The starting design was an 85-residue minibinder that lay with two helices against its target, 7-cyano-7-deazaguanine synthase from Cupriavidus taiwanensis. None of the binders described here was made or assayed, and all structures and binding effects are predictions.

Target sequence: MTQRAIVLLSGGLDSATVLAMARAQGFETYALSMRYGQRHSSELEAAKRVAAALGAVRHEIVDLDLRRFGGSALTDDALEVPTDGASGGIPVTYVPARNTIMLSLALGWAEAVGGRDLFFGANAVDYSGYPDCRPEYVAAYETLANLATKAGVEGDRFRVHAPIIDMTKGEIIRAGIALGVDYSLTVSCYQADDDGRACGVCDSCRIRRAGFEAAGVPDPTRYQAAA

Starting binder: SMADKVMKILKALNKILWKLNIKKAKAQRLVDTGAAGGKADKYRRLIKRLSKILAPLDKIFEKLVKLYIKYRKIKFLRDRKKKNQ

The binder's first helix ran from the target's D166 and M167, past the charged pair E171 and R174, to E213 and A214. The second helix set V65 and I69 against a largely nonpolar target patch that included M21, A24, A175, A178 and L179. Its far end reached a more mixed surface around target F27, D117 and R159. Each candidate was made from the best design so far, called the reference, and compared with it.

I22A gave a probable loss in predicted binding. The isoleucine, on the first helix, had rested against target E213, whereas alanine made no lasting contact. Removing that packing may have cost more than binder R80 recovered through new contacts with target R116 and D156. The starting design remained the reference.

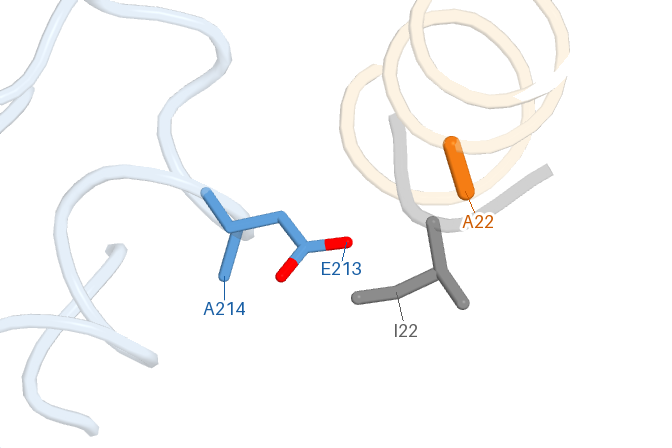
I22A is shown near target E213 and A214, with the old side chain in gray, the new one in orange and target residues in blue. Each close-up shows one of several predicted models, with close polar atoms joined by dashes; the text goes by what most predictions agree on, which may be fewer bonds.

F76Y produced a large predicted gain. Near the end of the second helix, phenylalanine had packed against target F27 and D117. Tyrosine kept both contacts, added one with target R159 and hydrogen-bonded to D117, while binder R80 lost its salt bridge to that aspartate. This partly charged surface may suit a polar group better than a wholly nonpolar ring, although the contacts alone did not establish the cause. Y76 was carried forward.

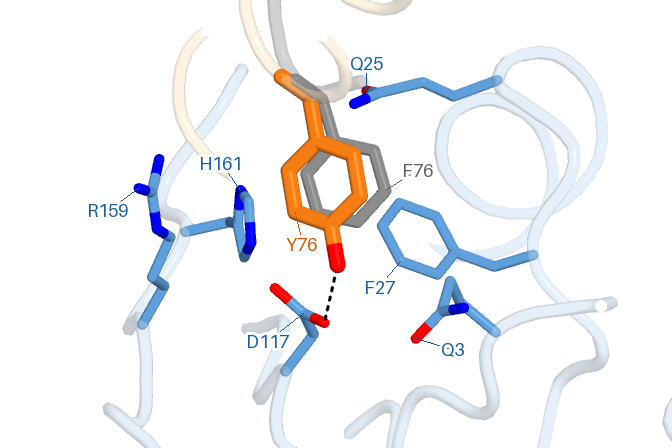
F76Y is shown among target Q3, Q25, F27, D117, R159 and H161.

With W18D came a predicted gain. The bulky tryptophan on the first helix had leaned on target A214, and the aspartate formed a salt bridge with target R174. Nearby, binder N21 settled against target A214 and binder I22 came away from target E213. Pairing with the arginine's positive charge was plausibly worth more than the ring's packing. The reference now carried W18D/F76Y.

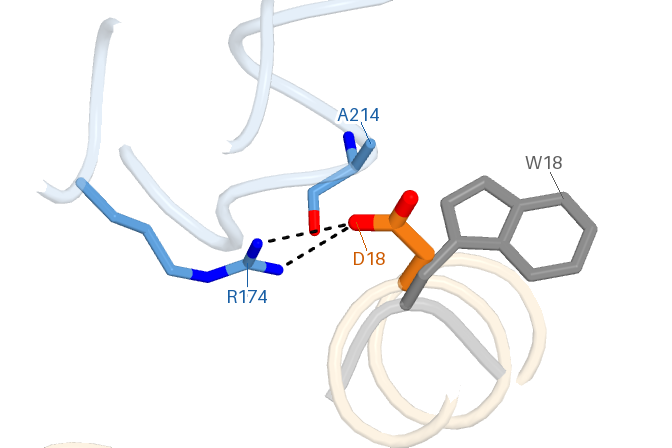
W18D appears beside target R174 and A214.

L17I left predicted binding about where it was. Both isomers packed from the first helix against target R174. That arginine gained a salt bridge with binder D58 but lost its bonds to binder N14 and D18, an exchange of partners that may have balanced out. L17 was kept.

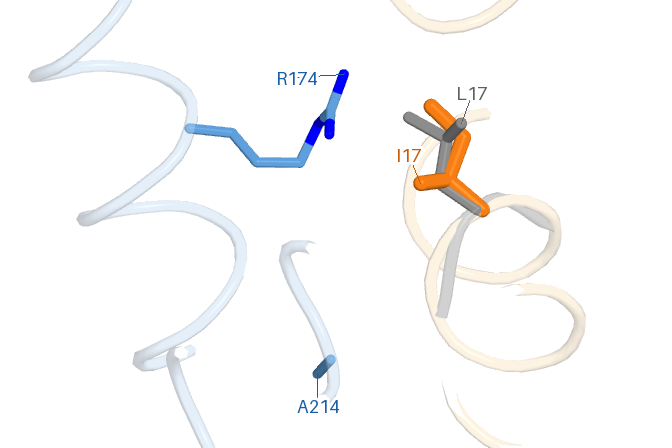
L17I is drawn with target R174 and A214.

K73R made no appreciable difference to the prediction. Lysine on the second helix had lain against target Q25, while arginine hydrogen-bonded to the Q25 backbone and to target Q3. Next door, binder R72 traded its own hydrogen bond to Q25 for simple packing, perhaps offsetting the new bonds. The reference stood.

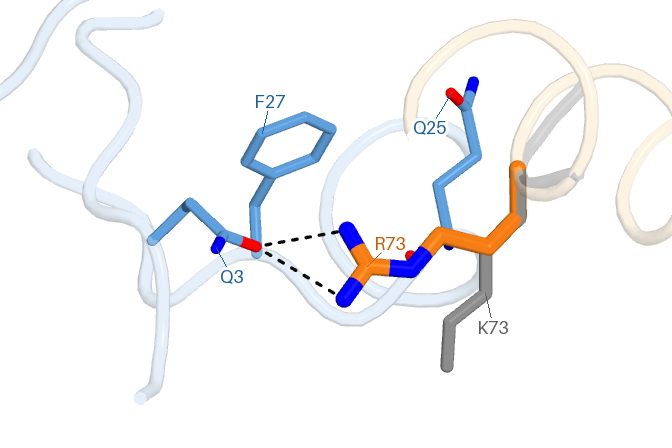
K73R is shown next to target Q3, Q25 and F27.

At the same position, K73Q brought neither a predicted gain nor a loss. Glutamine preserved the packing on target Q25 and added a hydrogen bond to it. Since lysine, arginine and glutamine fared alike, a positive charge seemed unnecessary here, and K73 stayed.

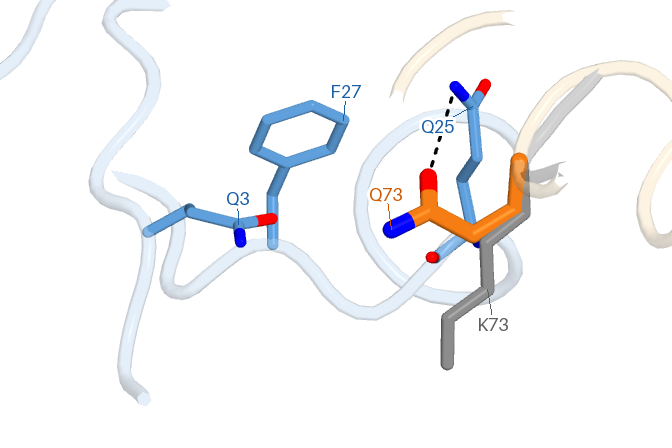
K73Q is seen with target Q3, Q25 and F27.

L17M was predicted to be neutral and was not adopted. Methionine lay against target R174 as leucine had, and a distant new salt bridge from binder D79 to target R159 brought no evident benefit. Medium-sized nonpolar side chains of different shapes appeared to cover R174 equally well.

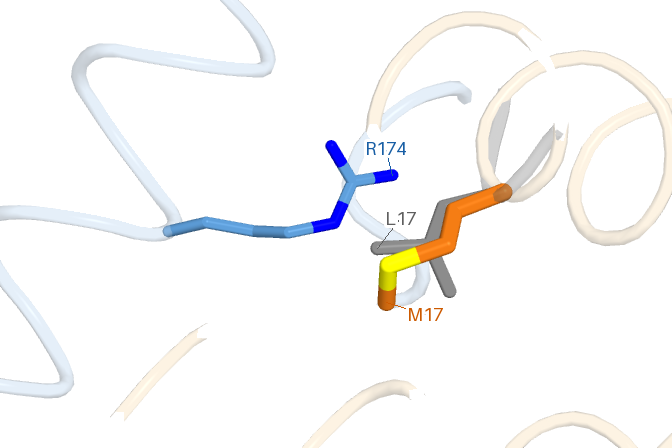
L17M appears alongside target R174.

For E62D, predicted binding held steady. The acidic side chain on the second helix became one carbon shorter but still touched target A178. Neither version formed a salt bridge with the target, which may be why the length mattered little. The reference kept E62.

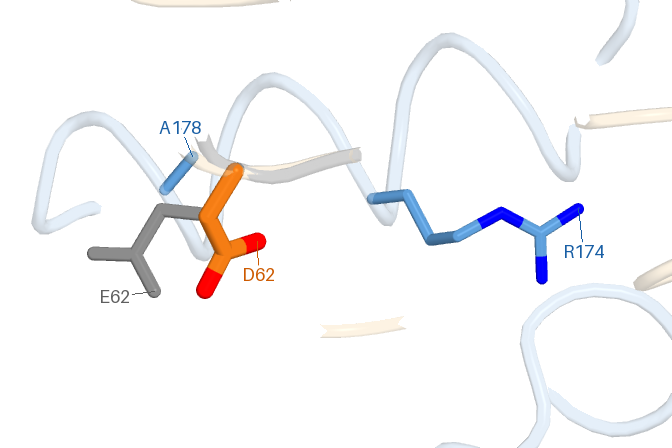
E62D is drawn near target R174 and A178.

R80Q also came out level in the prediction and was set aside. Arginine, near the binder's C-terminus, had only grazed target Q3 and R159, and glutamine did the same. With the salt bridge to target D117 already gone from the reference, there was presumably little to lose.

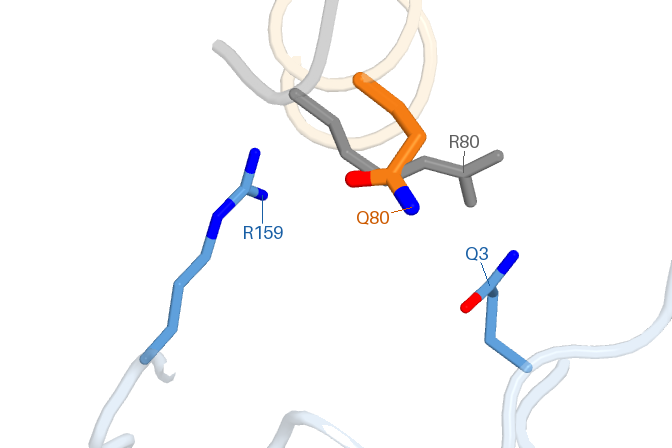
R80Q is shown with target Q3 and R159.

Y76K resulted in a slight predicted loss. Tyrosine had packed against target F27, D117 and H161 and hydrogen-bonded to D117. Lysine kept F27 but turned to target Q3 and the backbone of Q25, making no salt bridge with D117 despite its opposite charge. A positive side chain may be less welcome so near target R159. Y76 remained.

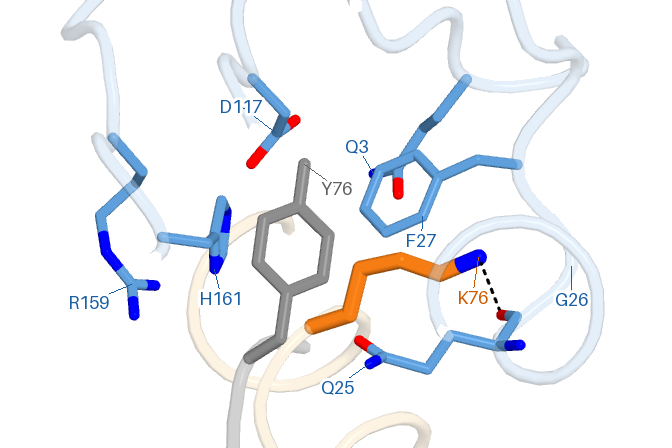
Y76K is seen among target Q3, Q25, F27, D117, R159 and H161.

The charge reversal R29D had essentially no predicted effect. It removed a salt bridge between the first helix and target E213, and the aspartate found no stable partner. Either that bridge at the edge of the interface contributed little, or changes elsewhere, such as binder D79 pairing with target R159, made up for it. R29 was retained.

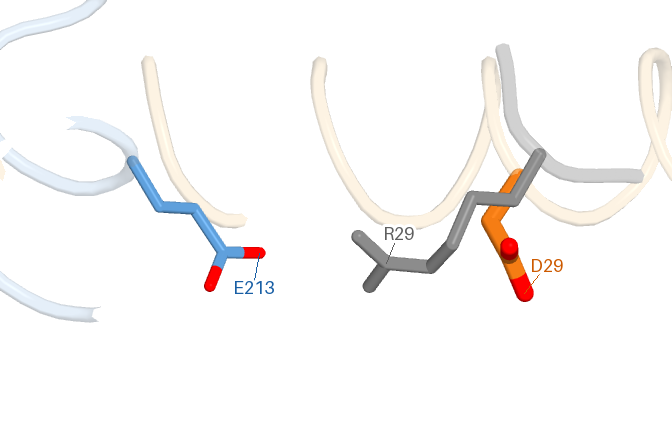
R29D is drawn with target E213.

M7R yielded a predicted gain. Methionine, early in the first helix, had touched only target M167. Arginine kept that packing and added salt bridges to target D166 and E171. Binder K11 moved its salt bridge from E171 to D166, and binder N14 gained hydrogen bonds to target T168 and the E171 backbone. The likely advantage was a side chain that could both cover M167 and offer a polar tip to the neighboring acidic surface. M7R/W18D/F76Y became the reference.

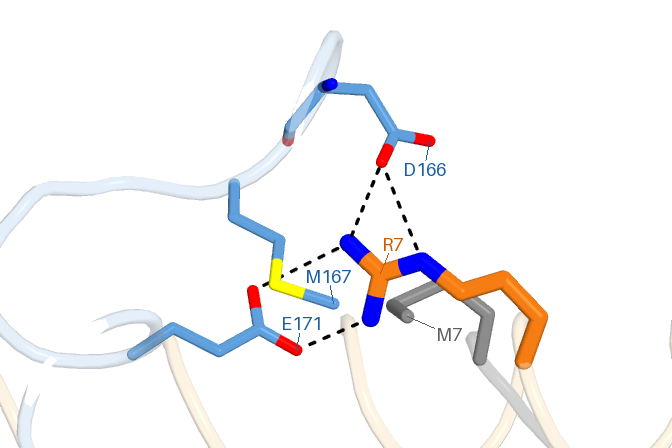
M7R appears beside target D166, M167 and E171.

R7Y roughly matched the new reference in predicted binding. Tyrosine gave up both salt bridges but hydrogen-bonded to target D166 and packed against it and M167, while binder K11 swung back to target E171. This suggested that packing plus a polar bond to D166 could serve with or without a charge. R7 stayed in place.

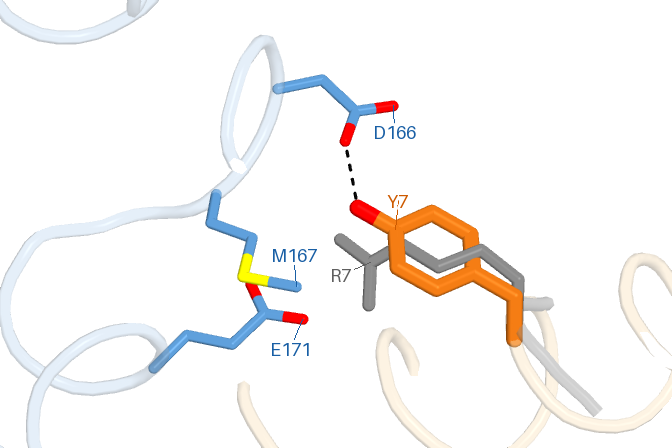
R7Y is shown against target D166, M167 and E171.

Y76S showed no clear predicted gain or loss. Serine held no persistent contact with the target, giving up tyrosine's packing on Q3, F27, D117 and R159 along with its hydrogen bond to D117. The contacts did not explain this tolerance, which cautioned against crediting the earlier F76Y gain to that hydrogen bond alone. The reference kept tyrosine.

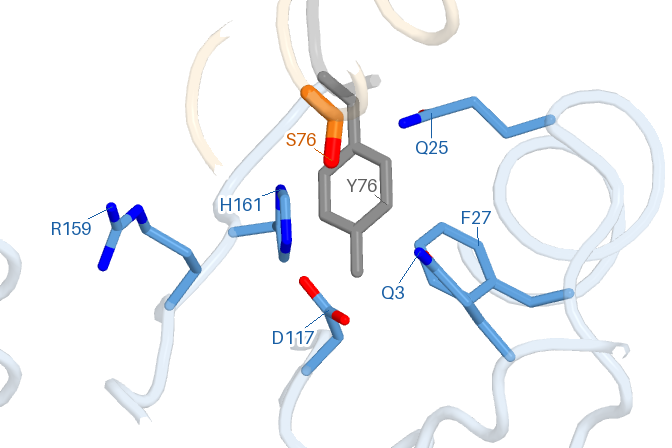
Y76S is drawn among target Q3, Q25, F27, D117, R159 and H161.

After N14D, the prediction was much the same. Asparagine on the first helix had hydrogen-bonded to target T168, E171 and R174. Aspartate preserved much of that network and formed a salt bridge with R174, but it also brought a negative charge close to E171. Attraction and repulsion may have canceled, and N14 was kept.

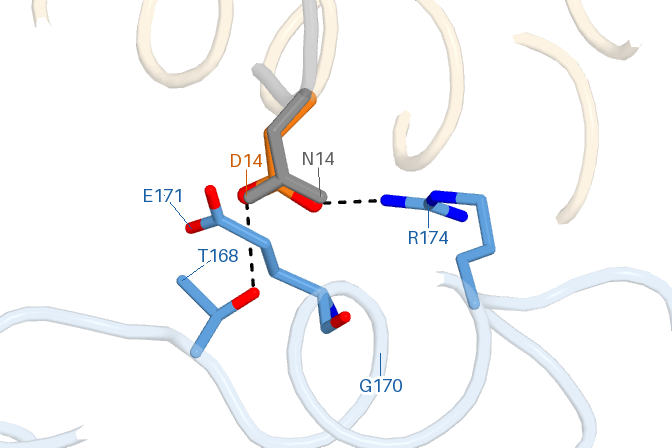
N14D is seen with target T168, G170, E171 and R174.

F61E scarcely moved predicted binding and was not carried forward. The ring on the second helix had rested on target E171 and R174, whereas glutamate touched only R174 and formed no salt bridge. Its carbon stem may have supplied enough packing to make an aromatic ring dispensable.

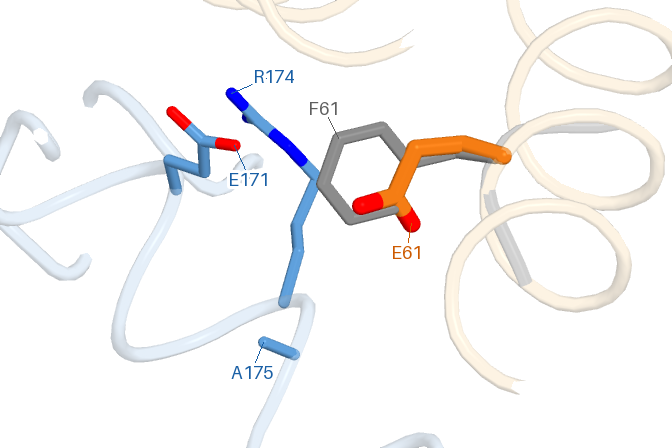
F61E appears near target E171, R174 and A175.

I69M was predicted to bind on a par with the reference. Isoleucine on the second helix had contacted target M21, A24, Q25 and L179, and methionine retained all but Q25. Continued coverage of the nonpolar residues seemed sufficient, and I69 remained.

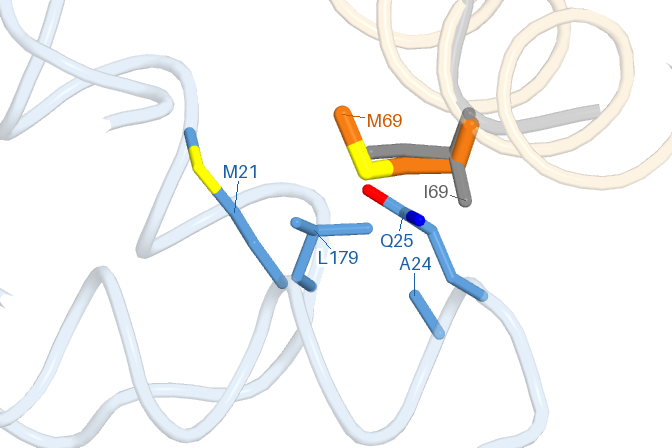
I69M is shown against target M21, A24, Q25 and L179.

The best design of the series was M7R/W18D/F76Y, with a large predicted gain over the start and a confidently modelled interface.

Final binder: SMADKVRKILKALNKILDKLNIKKAKAQRLVDTGAAGGKADKYRRLIKRLSKILAPLDKIFEKLVKLYIKYRKIKYLRDRKKKNQ

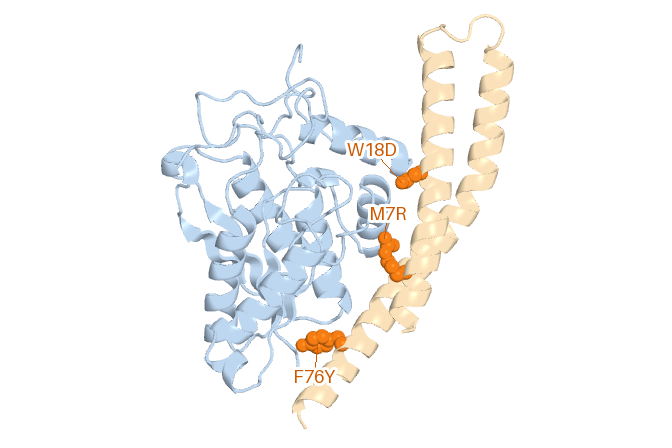
The whole final complex is shown with the target in pale blue, the binder in pale orange and the side chains changed by M7R/W18D/F76Y as orange spheres.

Against this target, the predictions favored a first helix that complemented the charged stretch from D166 to R174. Binder position 7 did best with a long, polar-tipped side chain, arginine or tyrosine, that covered target M167 and bonded to D166. Position 18 did better with an aspartate facing target R174 than with tryptophan. Between them, position 14 accepted asparagine or aspartate as a hydrogen-bonding hub, and position 17 accepted leucine, isoleucine or methionine.

On the second helix, the predictions favored tyrosine at position 76, beside target F27 and D117, although serine did about as well without those contacts. The target's nonpolar patch was covered by binder V65, which was never varied, and by isoleucine or methionine at 69. Binder positions 29, 61, 62, 73 and 80 tolerated the mutations tried, and an extra hydrogen bond or salt bridge often brought no predicted gain. The choices to avoid were phenylalanine at 76 above all, tryptophan at 18, methionine at 7, to a slight degree lysine at 76, and probably alanine in place of I22.